The binder covers a mostly helical patch on a nucleoside 2-deoxyribosyltransferase-like protein from Actinomycetes. One target helix offers glycines set among bulky hydrophobic side chains, and a neighbouring stretch adds a tryptophan, a methionine, a leucine and a few charged groups.

The target sequence: MHAYYCAKCKNEQTDPTDALKFAASIGLELWLPKDEVTFDFPRGAQQCQTAIDKAECVICQPPIGNDCSWELGYAIGIGKPVYVIGTLAEQDWMTKLGVTHVDPVSLTAEKS

The starting design, a 63-residue minibinder that meets the patch with two helices: DEEEEEEERELRRFFLEMMREIEENLGGEAKNNALFFLLTFYFTRLERIRARRRRRRRRRRRQ

Here is the predicted structure of the unmutated complex.
Amino acid sequence: MHAYYCAKCKNEQTDPTDALKFAASIGLELWLPKDEVTFDFPRGAQQCQTAIDKAECVICQPPIGNDCSWELGYAIGIGKPVYVIGTLAEQDWMTKLGVTHVDPVSLTAEKS
Amino acid sequence: DEEEEEEERELRRFFLEMMREIEENLGGEAKNNALFFLLTFYFTRLERIRARRRRRRRRRRRQ
């Protein structure tokens, strides 16, 4: 069972530490597109869509770009639970569609 | 049938309202991100509504 990691990737995957902690707290492994996608566009995008389809939820790490924006739209559109680490800032209007915000400070407090 | 048509009308109203708000309030990269999100959400949700209608029609024919 996995959570799909929705995060900006330019040359490297955005640091997944908080997303890994949250996924573990709900009993899920984190699916990282950079580690798992094996094909170039458009098949790589199809692999990501398939991974979202199979995922229990999507975990989003801001800041987001165009790729993350369509992934979030797709996930919410098919009714997949979506968690956002922190806020989407100027894009928080997406919360009208039922995303859940996870406070990153609460993830660091767990170690006691 | 009637519920699905109302769902589609509600989705269209939401889409048009959000398009207006994006156009009035956002620019640059934030606007592009919002448009990609909204378009993908809209067409994905619309297909989900229509797929549900198709599945329901199949079940009725098999009763």
């Amino acid at each position: 069972m996995h959570a799909y990691y929705c995060a900006k990737c330019k040359n490297e995957q955005t640091d997944p530490t908080d997303a890994l902690k949250f996924a573990a707290s709900i009993g899920l492994e984190l699916w990282l597109p950079k580690d798992e996608v094996t094909f170039d566009f458009p098949r790589g995008a199809q692999q990501c869509q398939t991974a979202i389809d199979k995922a229990e939820c999507v975990i989003c790490q801001p800041p987001i770009g165009n790729d993350c924006s369509w992934e979030l739209g797709y996930a919410i559109g098919i009714g997949k639970p979506v968690y956002v680490i922190g806020t989407l800032a100027e894009q928080d209007w997406m919360t009208k569609l039922g995303v859940t915000h996870v406070d990153p400070v609460s993830l660091t407090a767990e170690k006691s | 049938d009637e519920e699905e048509e109302e769902e589609e009308r509600e989705l269209r109203r939401f889409f048009l309202e959000m398009m207006r708000e994006i156009e009035e309030n956002l620019g640059g990269e934030a606007k592009n991100n919002a448009l990609f999100f909204l378009l993908t959400f809209y067409f994905t949700r619309l297909e989900r509504i229509r797929a549900r209608r198709r599945r329901r029609r199949r079940r009725r024919r098999r009763q």

Every structure and binding outcome here is computed, not measured. Each mutant is made from the best design so far, called the parent, and compared with it. Mutations are always in the binder.

## Phe14Leu/Gln63Asn

For the Phe14Leu/Gln63Asn mutant, binding probably improves, and it becomes the parent. On the binder's first helix, leucine rests against target Leu97 as phenylalanine did, while position 63 has no lasting contact either way. The smaller side chain may fit more easily, but neither mutation is tested alone.

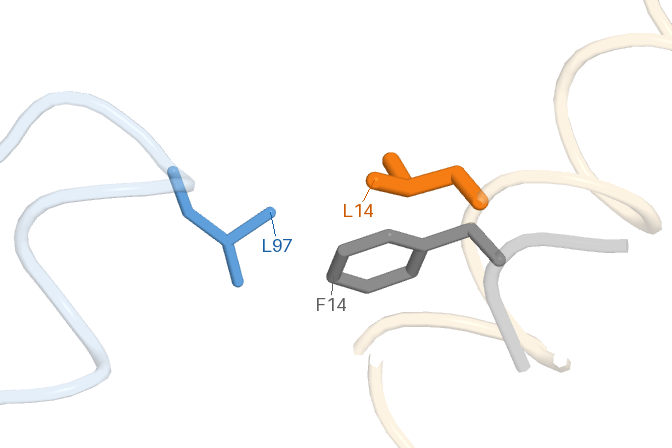
Phe14Leu beside target Leu97, with the old side chain in gray, the new one in orange and the target in blue. Here and below, any dashes link polar atoms that lie close in one sampled model; the text goes by what most predictions agree on, which may be fewer bonds.

## Phe37Asn

Predicted binding after Phe37Asn moves sharply downward. On the binder's second helix, Phe37 fills a largely hydrophobic hollow formed by target Ser69, Leu72, Gly73, Ile76, Trp93, Met94 and Leu97. With asparagine, the binder cannot be placed reliably, perhaps because a short polar amide is poorly suited to burial there.

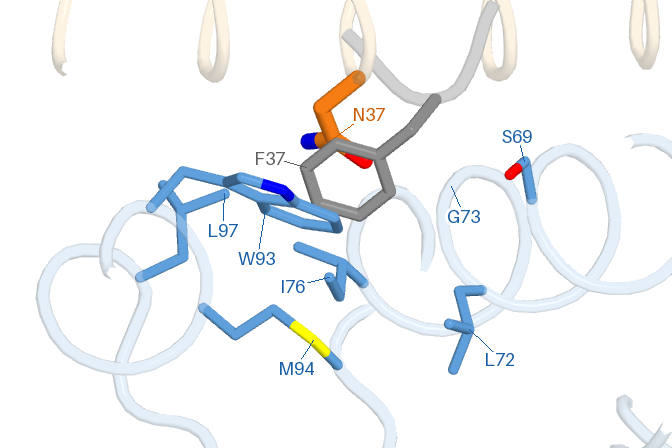
Phe37Asn among target residues including Leu72, Ile76, Trp93 and Met94.

## Glu21Asp/Arg45Gln

The binder with Glu21Asp/Arg45Gln is expected to bind less tightly than the parent. Asp21 keeps the salt bridge to target Lys96 but no longer packs against it. Arg45 hydrogen-bonds to the backbone of target Ile76 and Gly77, whereas glutamine reaches only Gly77. Either shortened side chain could be responsible.

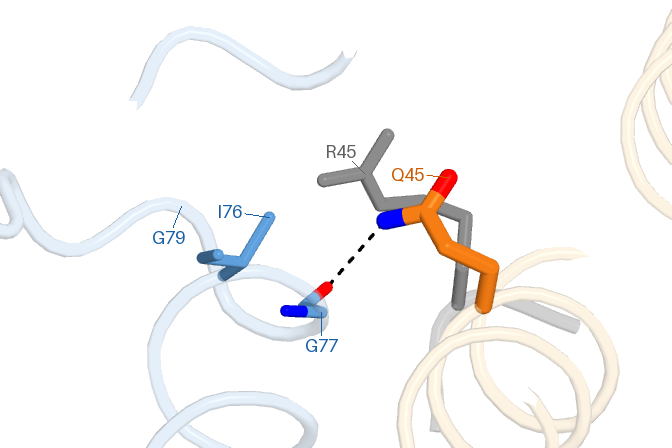
Arg45Gln near target Ile76, Gly77 and Gly79.

## Arg45Ser

With Arg45Ser, predicted binding deteriorates. Serine loses the hydrogen bonds to the target backbone and only grazes Gly77, suggesting that arginine's reach and hydrogen-bond donors matter at the end of this target helix.

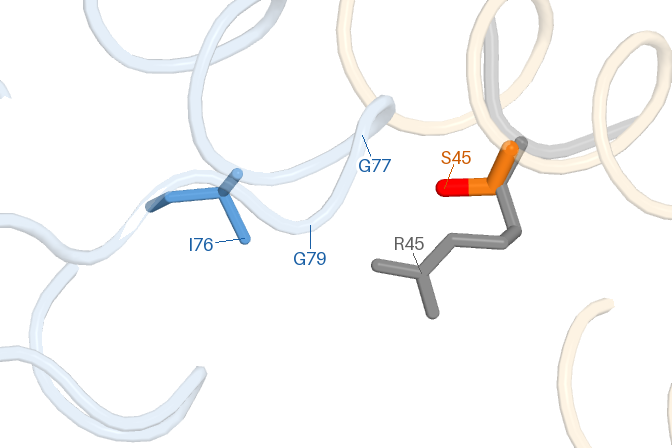
Arg45Ser beside target Ile76, Gly77 and Gly79.

## Phe37Met

Modelled binding after Phe37Met moves upward, and the mutation is carried forward. Methionine keeps target Ser69, Leu72, Trp93 and Met94 while giving up Gly73, Ile76 and Leu97, and binder Phe36 gains contact with target Ser69. A flexible hydrophobic chain may settle into the hollow better than a rigid ring, even though it touches less of it.

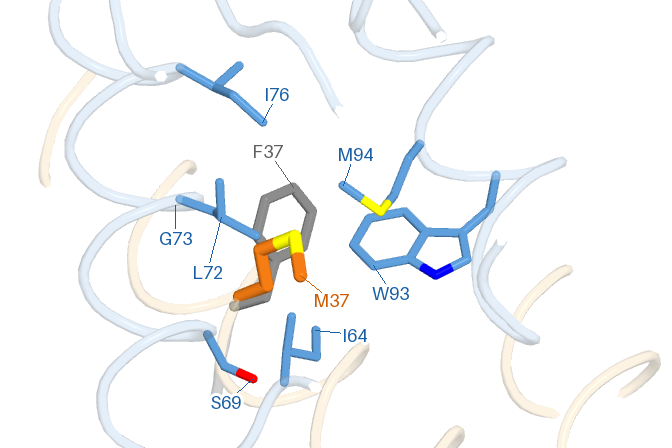
Phe37Met among target residues including Ser69, Leu72, Trp93 and Met94.

## Leu26Ile

The Leu26Ile mutant is expected to bind about as well as the parent, which stays in place. Either isomer in this binder loop lies against target Glu90. Binder Phe36 loses target Ser69 and binder Thr44 loses target Ile78, at no evident cost.

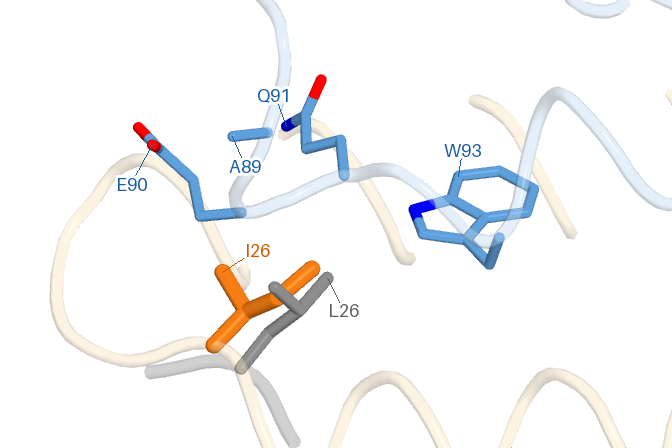
Leu26Ile near target Ala89, Glu90, Gln91 and Trp93.

## Glu7Ala

For Glu7Ala, computed binding improves, giving a new parent. Neither side chain has a lasting contact with the target, but binder Met18 gains a backbone hydrogen bond to target Trp93, and binder Leu26 now leans on the same tryptophan. The effect looks indirect: alanine favors helices and may steady this glutamate-rich stretch.

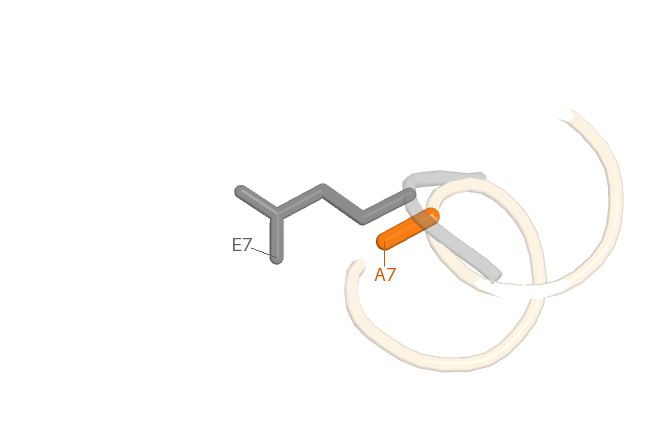
Glu7Ala, with no target residue near enough to show.

## Glu21Ile/Thr44Ala

After Glu21Ile/Thr44Ala, predicted binding falls. Ile21 gives up the salt bridge to target Lys96 and merely brushes Trp93, while Ala44 retains threonine's contacts with target Tyr74 and Gly77. The lost charge pair is the likelier cause, though the two mutations are not separated.

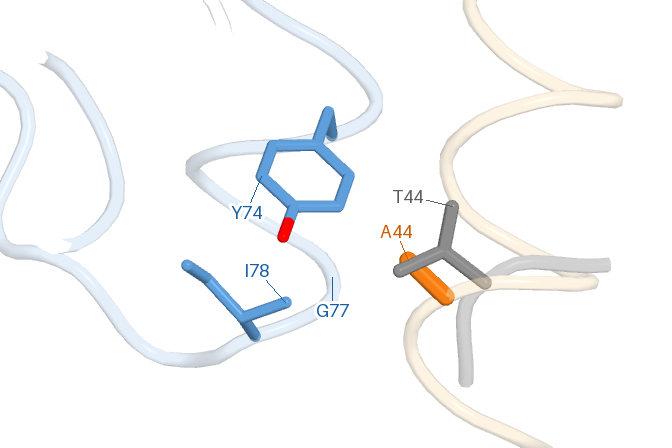
Thr44Ala beside target Tyr74, Gly77 and Ile78.

## Glu29Ile/Thr40Met

The binder with Glu29Ile/Thr40Met is expected to bind far more weakly than the parent. Position 29 loses only a glancing contact with target Ile64. Met40 keeps target Trp70 and Gly73 but loses Tyr74. Methionine may be too long for this close approach between helices, although Ile29 could also contribute.

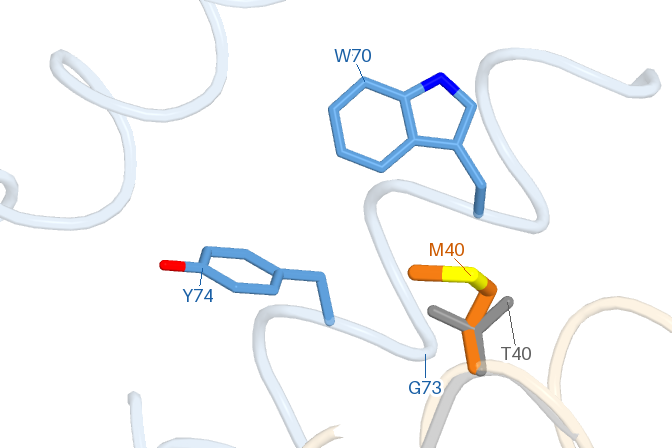
Thr40Met against target Trp70, Gly73 and Tyr74.

## Ala30Glu/Arg45Lys

With Ala30Glu/Arg45Lys, modelled binding deteriorates badly. Ala30 sits against target Glu90, so glutamate there brings two negative charges together. Lys45 stays positive but loses arginine's hydrogen bonds to the backbone of target Ile76 and Gly77. Both changes plausibly hurt.

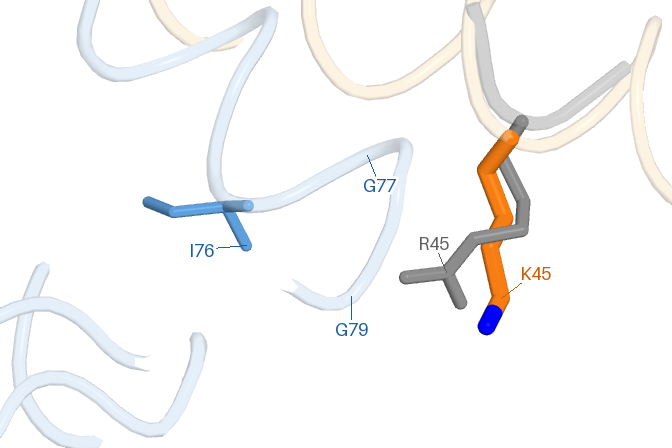
Arg45Lys near target Ile76, Gly77 and Gly79.

## Arg48Phe

Computed binding after Arg48Phe drops steeply. Arg48, farther along the second helix, lies against target Ile78, whereas phenylalanine finds no stable partner. Binder Met18 and Leu26 also lose contacts around target Trp93 and Leu97, so the damage may extend across the interface.

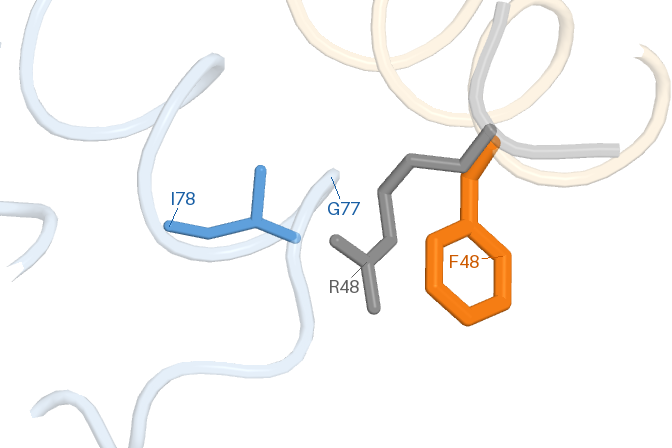
Arg48Phe near target Gly77 and Ile78.

## Glu21Gln

The Glu21Gln mutant is predicted to bind much less tightly than the parent. Glutamine is about the size of glutamate but neutral, so the salt bridge to target Lys96 disappears, leaving only faint contact with Lys96 and Trp93. Binder Met18 also loses its hydrogen bond to Trp93. This single mutation points to the value of the negative charge.

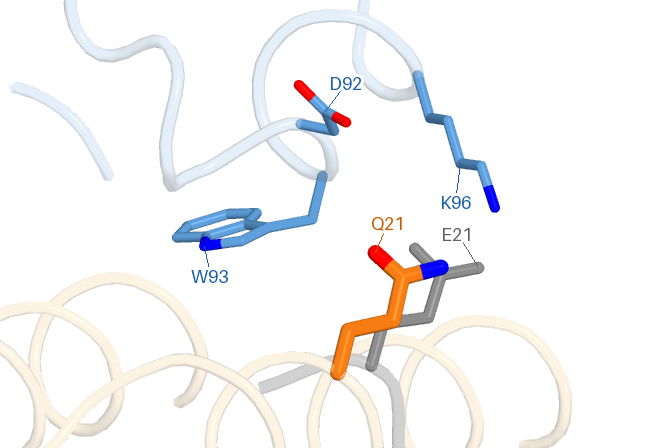
Glu21Gln beside target Asp92, Trp93 and Lys96.

## Met37Phe

For the reversion Met37Phe, predicted binding worsens greatly. The ring regains target Gly73, Ile76 and Leu97, but binder Met18 loses its hydrogen bond to target Trp93 and its contact with Lys96, and binder Leu26 leaves target Glu90. The bulkier residue may gain local packing at the expense of the wider fit.

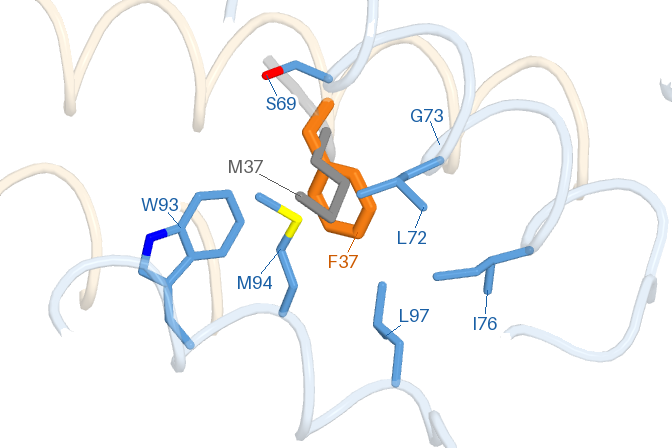
Met37Phe among target residues including Gly73, Ile76, Trp93 and Leu97.

## Ile22Ala/Arg48Met

After Ile22Ala/Arg48Met, modelled binding stays about level, and the parent is retained. Ala22 still touches target Trp93, and Met48 takes over arginine's contact with target Ile78. Taken with the phenylalanine result, this suggests that a long, flexible chain matters more than charge at position 48.

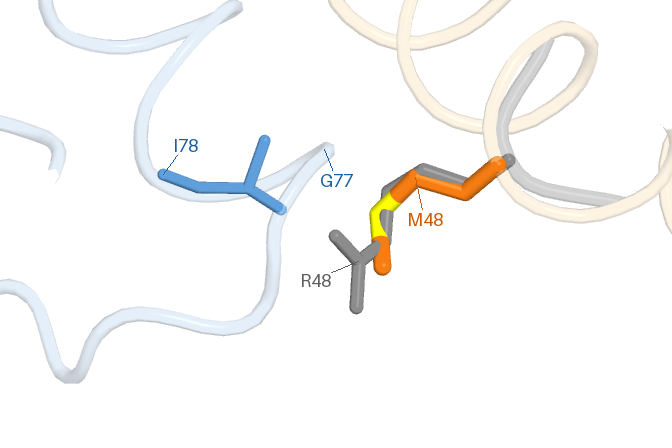
Arg48Met beside target Gly77 and Ile78.

## Glu21Ile/Phe36Leu

The binder with Glu21Ile/Phe36Leu is expected to hold the target far less firmly than the parent. Ile21 loses the salt bridge to target Lys96. Phe36 spans target Asn66, Ser69 and Trp70, but leucine reaches only Ser69, and the binder shifts on the surface. Since losing the charge at 21 already appears costly, the ring's share is uncertain.

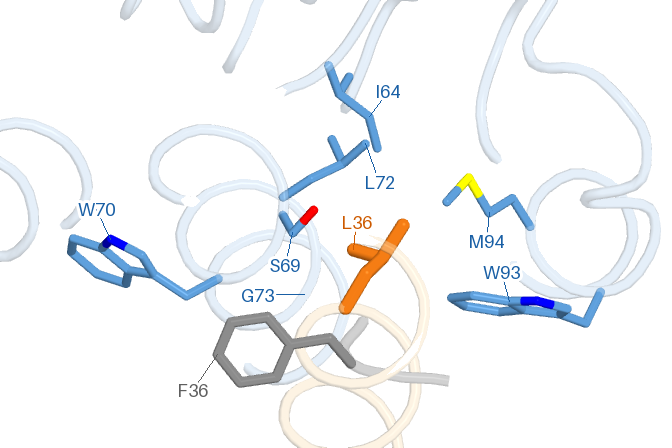
Phe36Leu near target residues including Ser69 and Trp70.

## Ala34Met

With Ala34Met, computed binding deteriorates severely. Alanine tucks against target Trp93, whereas methionine contacts Glu90 instead, and binder Met18 and Glu21 lose their packing against target Lys96. There seems to be little room for a large side chain beside the tryptophan.

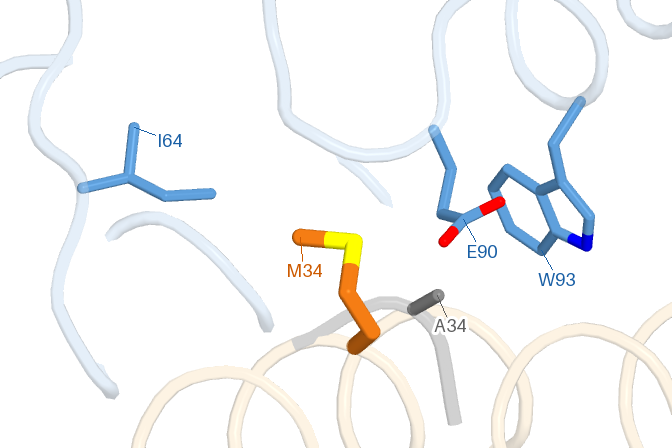
Ala34Met among target Ile64, Glu90 and Trp93.

## Leu38Thr

Predicted binding after Leu38Thr moves downward. Leucine presses against target Trp93, which the shorter, more polar threonine scarcely reaches, and binder Met37 loses that contact too. Thinner hydrophobic cover on the tryptophan is a likely explanation.

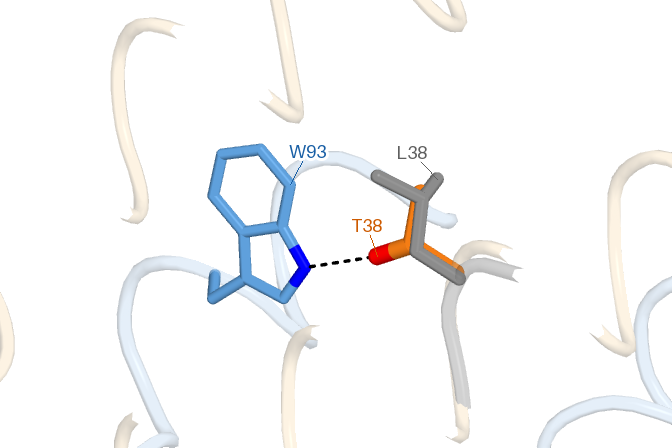
Leu38Thr beside target Trp93.

## The best design and what the target wants

The best design carries Glu7Ala/Phe14Leu/Phe37Met/Gln63Asn. It is predicted to bind far better than the starting design, and its interface is modelled with confidence.

Its sequence: DEEEEEAERELRRLFLEMMREIEENLGGEAKNNALFMLLTFYFTRLERIRARRRRRRRRRRRN

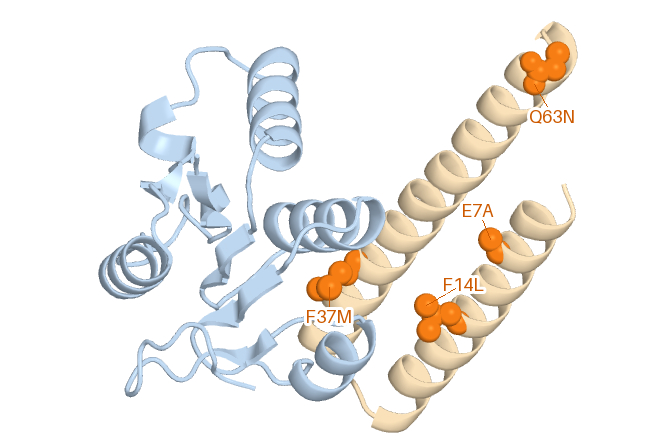
The final complex, with the target in pale blue, the binder in pale orange and the side chains changed from the start as orange spheres.

The predictions favor a snug hydrophobic surround for target Trp93, supplied by binder Met18, Ile22, Leu26, Ala34, Met37 and Leu38. They prefer flexible methionine to phenylalanine at 37, a small residue at 34 and leucine over threonine at 38. Binder Phe36, Thr40, Phe41 and Thr44 follow the target's glycine-bearing helix, and binder Asn33 adds hydrogen bonds, though none of these is tested alone. Away from the interface, alanine is preferred to glutamate at 7.

At the edges, the predictions favor glutamate at 21 to pair with target Lys96, arginine at 45 to reach the backbone of target Ile76 and Gly77, and a long, flexible side chain at 48 against target Ile78. They argue against a small polar residue at 37, bulk at 34, a neutral residue at 21 and an aromatic ring at 48, and less certainly against a negative charge facing target Glu90.